Scientist: The target is gamma-glutamylcyclotransferase from Trichomonas vaginalis, possibly just one domain of it. Its sequence is: MEVQYELDVEKAKTEDEFYYYFAYGSNMNLEQMAFRCPQSIKVGHGVMKDYHVVEALYADIDASEGNIVNGLVWKVNSNDLASLDKYEGFPKRYFRFITPITVSDKEIHCVVYKMTDECRKERSGKEYPEAYRLRCRKGAEDNSIPSAF

The starting design is a 92-residue minibinder: QYDLSTNEGKTVAVARLIRDFIEGRKTEEEVLEILKESPEARQYFLDGLKFYDKNATGTPLGEEYAETGDSEIIFQAFLESRLKNPEEFKVF

Backbone model:
């Protein structure tokens, strides 16, 4: 399965000029996200179908038919999205695409970041740093999201 | 405007205000006034202030911050310290 880079985020845009964003790693942590994205608004637990979480120094995802990724959906404005791009090293370390995420039995089109092939090769087989694991775990637990961490 | 009546609201408020303080948009006094109704939120901020003062100069962390201008370096170190030492810090 080939995932195309998404350069146009319009499909994830809300009526109030926000974008839906799905976090499956440390941006589930409320403290971290509040610092990084000052205008962000929490939406709730989201599920991404046919993917699974991969441990590659940090969290990544791979296509995986029949599996799911649990995460947290946010609304972010254009400034917050630019901040996320900077933090993720977009487009060199992570790229982004838009995919449906299930939230309370509705599908919401969300921006999702995934490691580039180059970044993934560099990080494959490496364990999460303990601090990273703790941030992700606390983020998931605080939001009553099943934790892969 | 911050909701200091919930753990989530206190968490969001202090994290955003720590960034404002580190980046020079707000003074300590301004932040403490904003947080005046919540002793717990004030303590979280004061823990952050103490961490920042300890690491702002004369440390490898402070030197990296000075070189990059990236306030996240200090904040991530503070968040890590809080998560690893829950008995020493207020974690909501």
């Amino acid at each position: 399965m080939e995932v195309q880079y998404e350069l146009d985020v319009e499909k994830a845009k809300t009526e109030d000029e926000f974008y839906y964003y799905f976090a499956y790693g440390s941006n589930m942590n409320l403290e971290q996200m509040a610092f990084r994205c000052p205008q962000s608004i929490k939406v709730g637990h989201g599920v991404m179908k046919d993917y699974h979480v991969v441990e590659a120094l940090y969290a990544d995802i791979d296509a995986s038919e029949g599996n799911i990724v649990n995460g947290l959906v946010w609304k972010v404005n254009s400034n917050d999205l630019a901040s996320l791009d900077k933090y993720e090293g977009f487009p060199k370390r992570y790229f982004r695409f838009i995919t449906p995420i299930t939230v309370s039995d509705k599908e919401i089109h969300c921006v999702v970041y995934k490691m580039t092939d180059e970044c993934r090769k560099e990080r494959s087989g490496k364990e999460y740093p303990e601090a990273y694991r703790l941030r992700c775990r606390k983020g998931a637990e605080d939001n009553s999201i099943p934790s892969a961490f | 405007q911050y909701d200091l009546s919930t753990n989530e609201g206190k968490t969001v408020a202090v994290a955003r205000l720590i960034r404002d303080f580190i980046e020079g948009r707000k003074t300590e006094e301004e932040v403490l006034e904003i947080l005046k109704e919540s002793p717990e939120a004030r303590q979280y901020f004061l823990d952050g202030l103490k961490f920042y003062d300890k690491n702002a100069t004369g440390t490898p962390l402070g030197e990296e911050y000075a070189e990059t201008g990236d306030s996240e370096i200090i904040f991530q170190a503070f968040l890590e310290s809080r998560l690893k030492n829950p008995e020493e810090f207020k974690v909501f």

Where does it sit?

Colleague: On a mostly helical patch, around target residues Leu30 to Lys42, Tyr87 and Ala131 to Lys138, mainly through its first and fifth helices. All structures and outcomes here are computed predictions, with nothing measured in a lab.

Scientist: The first round is E8L+S71T. The binder's Glu8, in helix 1, packs against target Leu30 and forms a salt bridge with Lys42. Its Ser71, in helix 5, grazes target Phe35. What happens?

Colleague: The variant is predicted to bind much more weakly, with no reliable pose. Leucine cannot keep the salt bridge, but the two edits' effects can't be separated.

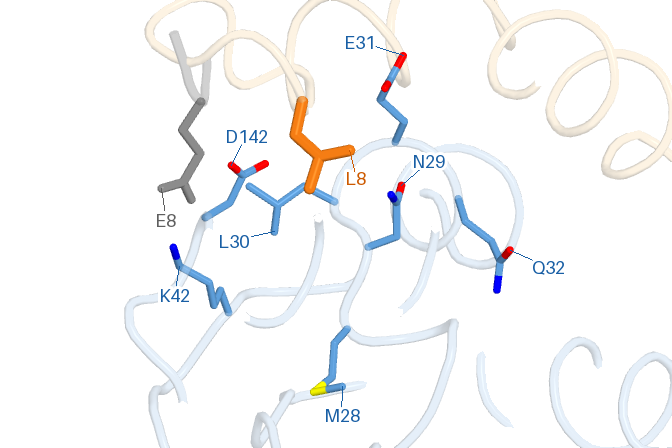
E8L, laid onto the earlier pose near target Leu30 and Lys42, with the old side chain gray, the new one orange and target residues blue. Dashes in these pictures mark polar contacts in a single prediction; the text follows the consensus of the predictions, so the two can differ.

Scientist: And E8G alone, removing the side chain that reaches Leu30 and Lys42?

Colleague: It is predicted to bind more weakly. Gly8 makes no lasting contact, which suggests that the packing, the charge pair or both are useful.

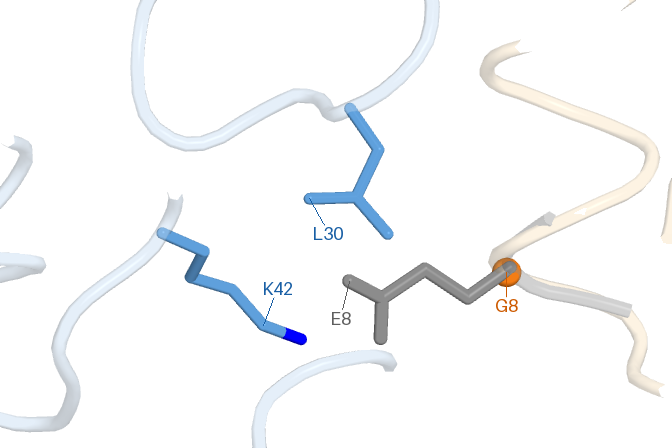
E8G beside target Leu30 and Lys42.

Scientist: Binder Arg19, in helix 1, rests on target Phe35 and hydrogen-bonds to the backbone of Phe35 and Arg36. What about R19F?

Colleague: Predicted binding is far weaker. Phe19 still packs on Phe35, but its ring cannot make those hydrogen bonds, a likely cause. Binder Leu79 also loses target Gln32.

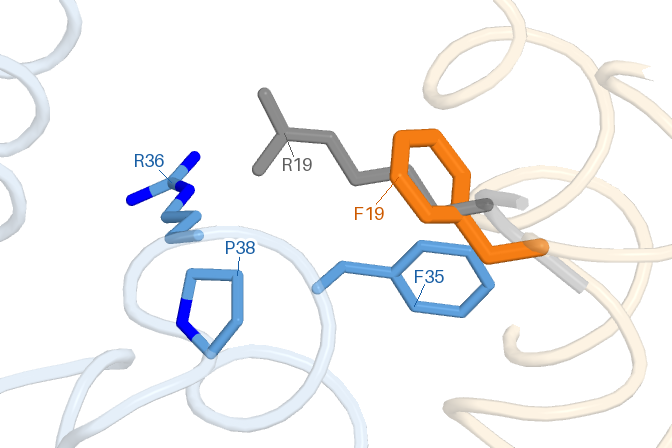
R19F with target Phe35, Arg36 and Pro38.

Scientist: L49K changes a leucine in helix 3 that has no steady contact with the target. Any effect?

Colleague: This one is predicted to bind more tightly, and it becomes the parent sequence, the best so far, on which further edits build. Lys49 makes no steady contact either, so the contacts don't explain the gain.

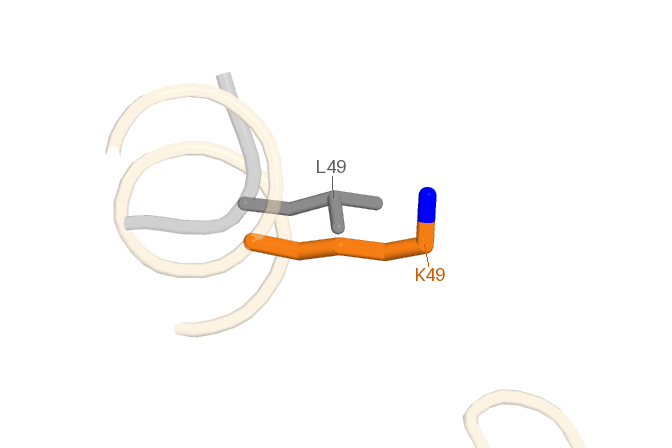
L49K, with no target residue close enough to draw.

Scientist: What about R19M? In this parent sequence, Arg19 has its backbone hydrogen bonds and touches target Phe35 and Pro38.

Colleague: It is expected to bind much more weakly. Met19 keeps only the Phe35 packing. Length and flexibility apparently can't replace arginine's hydrogen-bond donors.

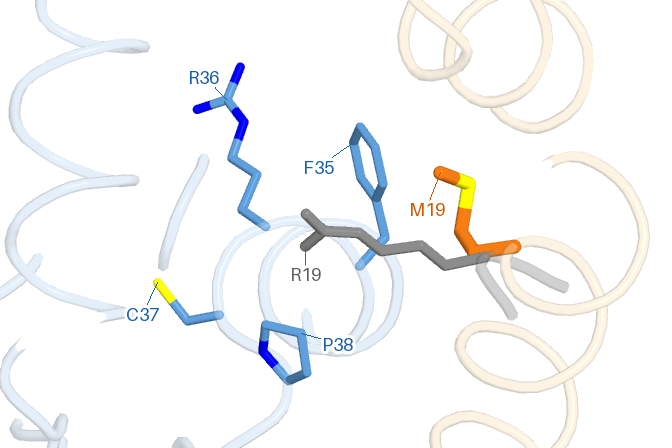
R19M with target Phe35, Arg36, Cys37 and Pro38.

Scientist: Binder Glu72, in helix 5, touches target Phe35, pairs with Arg36 and hydrogen-bonds to Tyr87. How does E72K fare?

Colleague: The prediction is for much weaker binding. Lys72 retains only Phe35, and a positive charge probably suits Arg36 poorly. Binder Gln76 shifts its hydrogen bonding from Gln32 and Arg135 to Arg36, and new contacts further along the helix don't compensate.

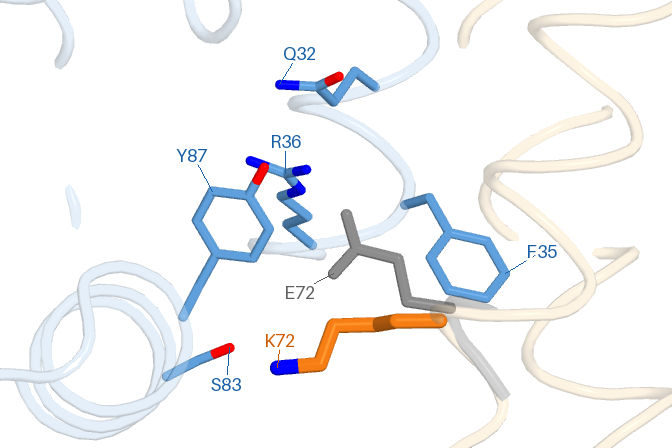
E72K with target Gln32, Phe35, Arg36 and Tyr87.

Scientist: And V12I, where the helix 1 valine packs on target Ala34?

Colleague: Predicted binding is about the same, so valine stays. Ile12 touches Ala34 too, and its extra carbon seems to add little. The binder's tail, Val91 and Phe92, loses contact with target Lys138 at no evident cost.

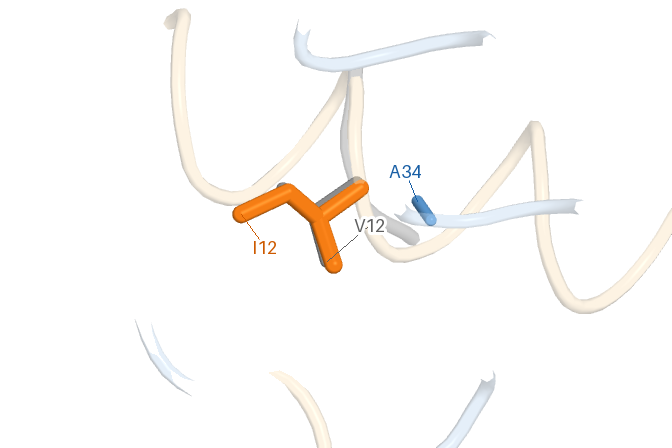
V12I beside target Ala34.

Scientist: One turn along, binder Ala15 lies against target Glu31 and Ala34. What does A15V do?

Colleague: The design is predicted to bind more tightly, and the edit joins the parent sequence. Val15 keeps those contacts and also reaches Phe35, plausibly filling nonpolar space that alanine leaves open. The tail again lets go of Lys138.

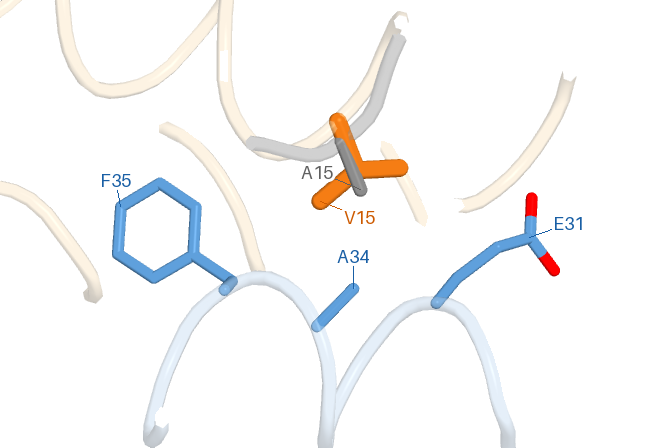
A15V with target Glu31, Ala34 and Phe35.

Scientist: What about S71G, at the serine that just brushes target Phe35?

Colleague: There is no real change in predicted binding, and serine remains. Gly71 also skims Phe35, while binder Arg19 picks up Pro38. The hydroxyl seems dispensable.

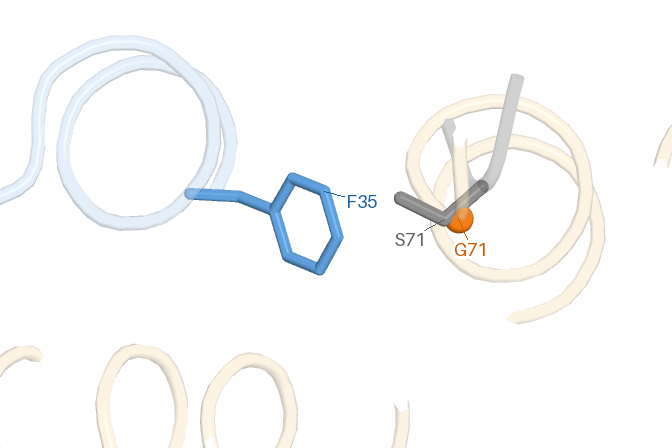
S71G beside target Phe35.

Scientist: Now F75Q+Q76M, both in helix 5. Phe75 packs on target Glu31 and Phe35, while Gln76 touches Arg135 and hydrogen-bonds to it and Gln32.

Colleague: Together they are predicted to bind far more weakly. Gln75 keeps only Phe35, Met76 packs on Gln32, and binder Glu72 loses its hydrogen bond to Tyr87. Losing either the ring or the glutamine's hydrogen bonds could be responsible.

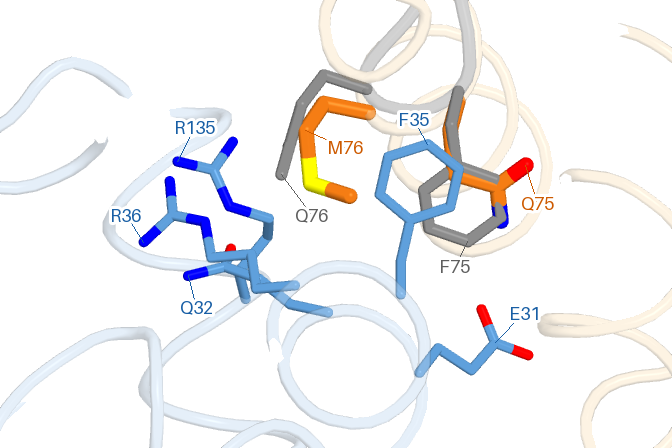
F75Q+Q76M with target Glu31, Gln32, Phe35, Arg36 and Arg135.

Scientist: What does E8K do to the glutamate's place against target Leu30 and Lys42?

Colleague: Modelled binding becomes much weaker. Lys8 finds no stable contact, the pose shifts, and binder Arg16 loses its hydrogen bond to the Ser40 backbone. Repulsion from Lys42 may explain why this costs more than glycine.

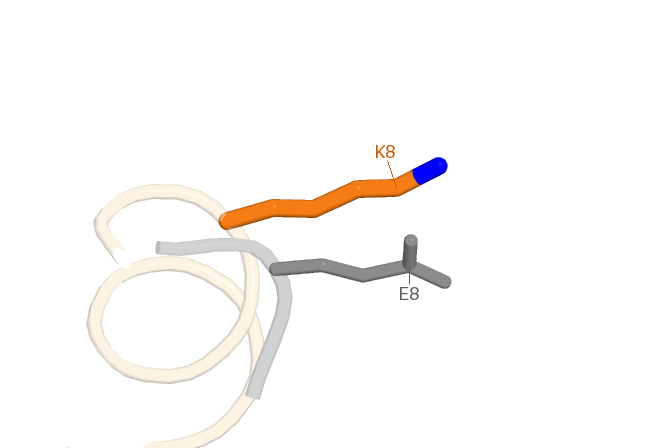
E8K, with the old binder laid onto the new pose and no target residue close enough to draw.

Scientist: And E72D? Glu72 packs on target Phe35, Arg36 and Tyr87, with its salt bridge to Arg36 and hydrogen bond to Tyr87.

Colleague: It is predicted to bind about as tightly, and glutamate is kept. Asp72 preserves the packing and salt bridge without the Tyr87 hydrogen bond, and binder Gln76 loses some contacts. Charge appears to matter more than reach.

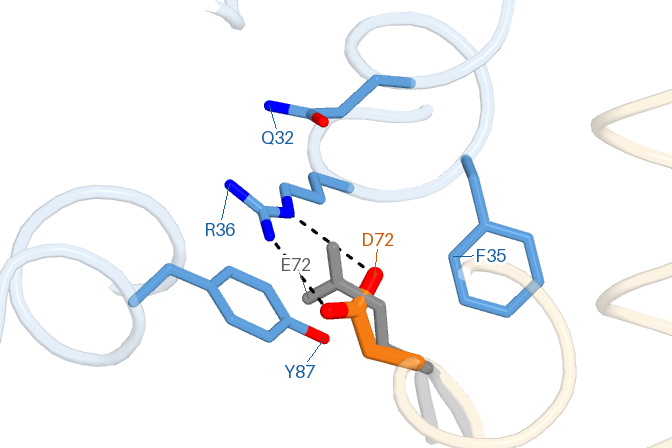
E72D with target Gln32, Phe35, Arg36 and Tyr87.

Scientist: Next is Q76M+S81L. Gln76 hydrogen-bonds to target Gln32 and Arg135, while Ser81, on the same helix, has no regular partner on the target.

Colleague: This pair is predicted to bind more tightly, and both edits enter the parent sequence. Met76 packs on Gln32, and Leu81 makes no steady contact. Methionine might fit better, or leucine might stabilize the helix, but neither is isolated. Since Q76M appears in both pairs, F75Q becomes the likelier cause of the earlier loss.

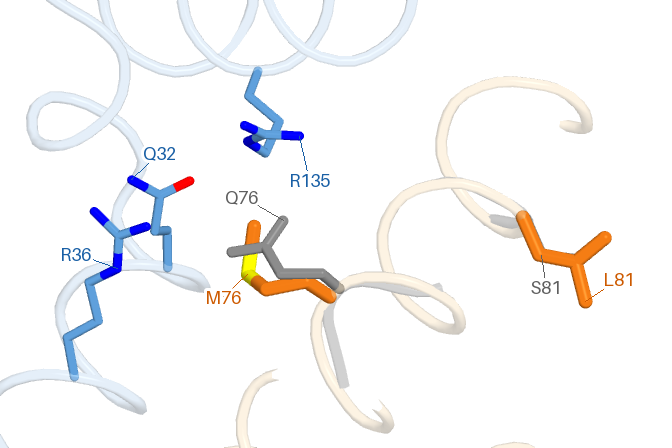
Q76M+S81L with target Gln32, Arg36 and Arg135.

Scientist: What about V15D+E72N? Val15 sits against target Glu31, Ala34 and Phe35, and Glu72 bonds to Arg36 and Tyr87.

Colleague: Far weaker binding is predicted, and no pose is trustworthy. Asp15 would put a negative charge in a nonpolar spot beside Glu31, and Asn72 would give up the salt bridge. Either could be to blame.

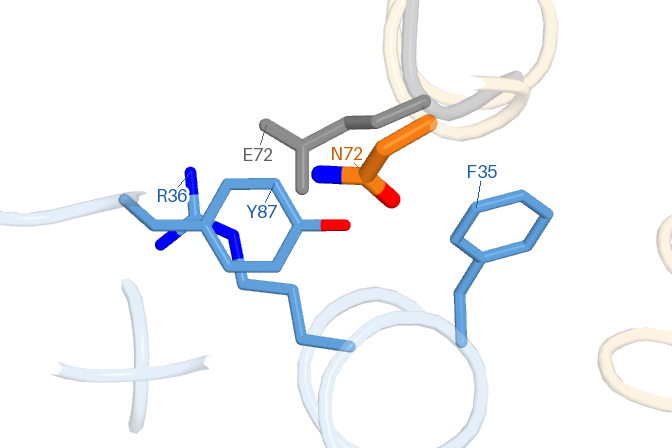
E72N, laid onto the earlier pose, with target Phe35, Arg36 and Tyr87.

Scientist: How about E8D, shortening the side chain that meets target Leu30 and Lys42?

Colleague: Predicted binding hardly moves, so Glu8 stays. Asp8 keeps both the packing and the salt bridge, although binder Arg16 loses Ser40 and Glu72 stops packing on Arg36. Of the residues tried here, only acidic ones hold up, pointing to the charge pair.

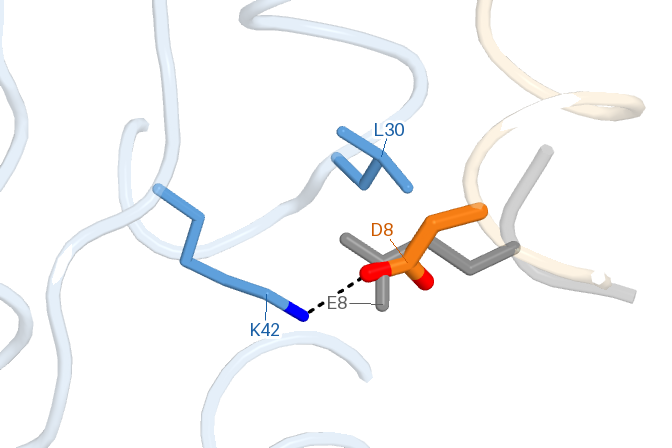
E8D with target Leu30 and Lys42.

Scientist: And M76R, replacing the methionine on target Gln32?

Colleague: It is expected to bind about equally well, and methionine remains. Arg76 packs on Arg135, with its charge close to both that residue and Arg36. New contacts, including a salt bridge from binder Glu80 to Arg135, may offset the repulsion.

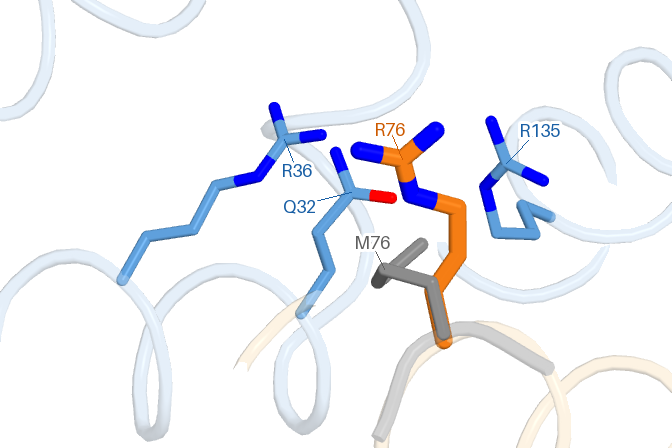
M76R with target Gln32, Arg36 and Arg135.

Scientist: What does R19E give? Here Arg19 packs on target Phe35 and hydrogen-bonds to its backbone.

Colleague: A design predicted to bind much more weakly. Glu19 has no persistent contact, and binder Arg16 and Glu72 each lose some grip. Like phenylalanine and methionine, glutamate cannot donate a side-chain hydrogen bond to a backbone carbonyl, which may be the common problem.

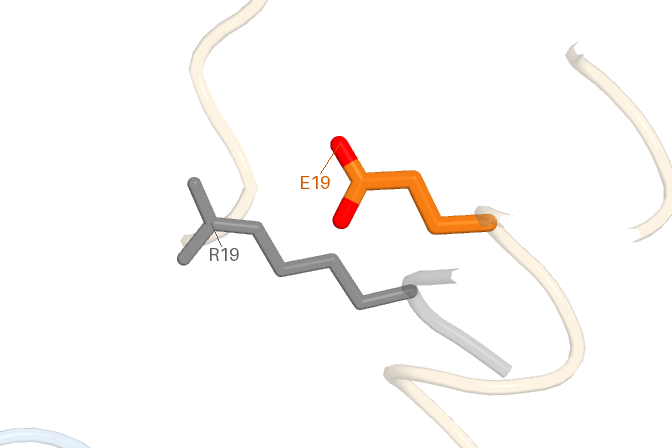
R19E, with the old binder laid onto the new pose and no target residue close enough to draw.

Scientist: And F75Y, on the ring that lies against target Glu31 and Phe35?

Colleague: Predicted binding is essentially unchanged, so phenylalanine stays. Tyr75 makes the same contacts, suggesting that the ring does the work and the hydroxyl is merely tolerated.

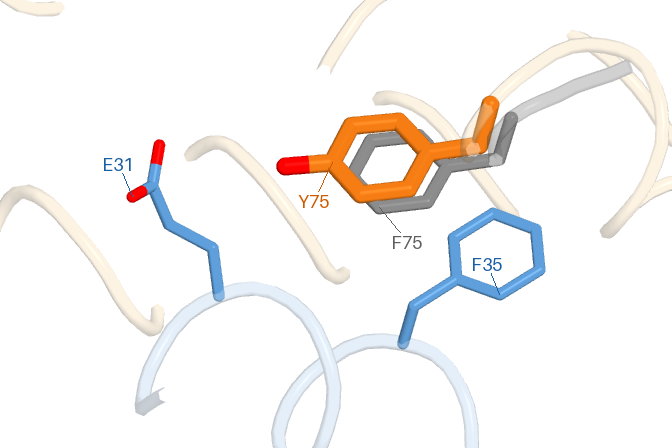
F75Y with target Glu31 and Phe35.

Scientist: Which design is best overall?

Colleague: The one carrying A15V+L49K+Q76M+S81L. It is predicted to bind much more tightly than the start, with a confidently modelled interface. Its sequence is: QYDLSTNEGKTVAVVRLIRDFIEGRKTEEEVLEILKESPEARQYFLDGKKFYDKNATGTPLGEEYAETGDSEIIFMAFLELRLKNPEEFKVF

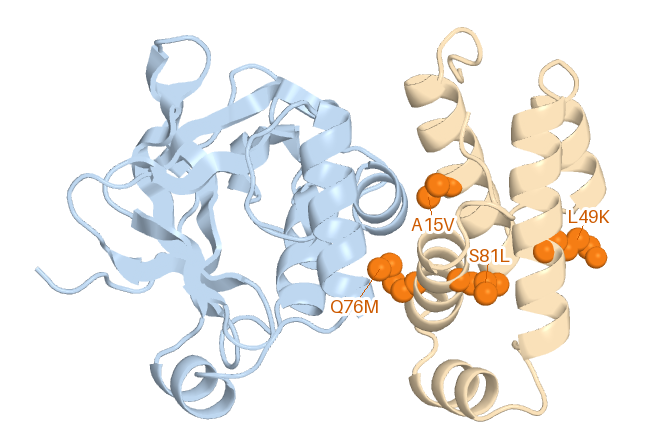
The final complex, with the target pale blue, the binder pale orange and the side chains that differ from the start as orange spheres.

Scientist: So what does this target want from a binder?

Colleague: The predictions favor nonpolar packing around target Ala34 and Phe35: valine at binder position 15, valine or isoleucine at 12, and an aromatic ring at 75. Around that, they favor acids at 8 and 72, facing target Lys42 and Arg36, and arginine at 19 to reach the backbone of Phe35. Position 76 accepts methionine or arginine. Lys49 and Leu81 come with predicted gains that contacts don't explain, the latter only alongside Met76.

The model also has binder Arg16 bonding to the target backbone, Tyr44 and Arg82 holding Glu31, and Leu79 and Leu83 packing on Arg135, though no round edits them. The predictions argue against reversing the charge at 8 or 72, removing the side chain at 8, or replacing Arg19. Less certainly, since they come from paired edits, they disfavor aspartate at 15, asparagine at 72 and glutamine at 75.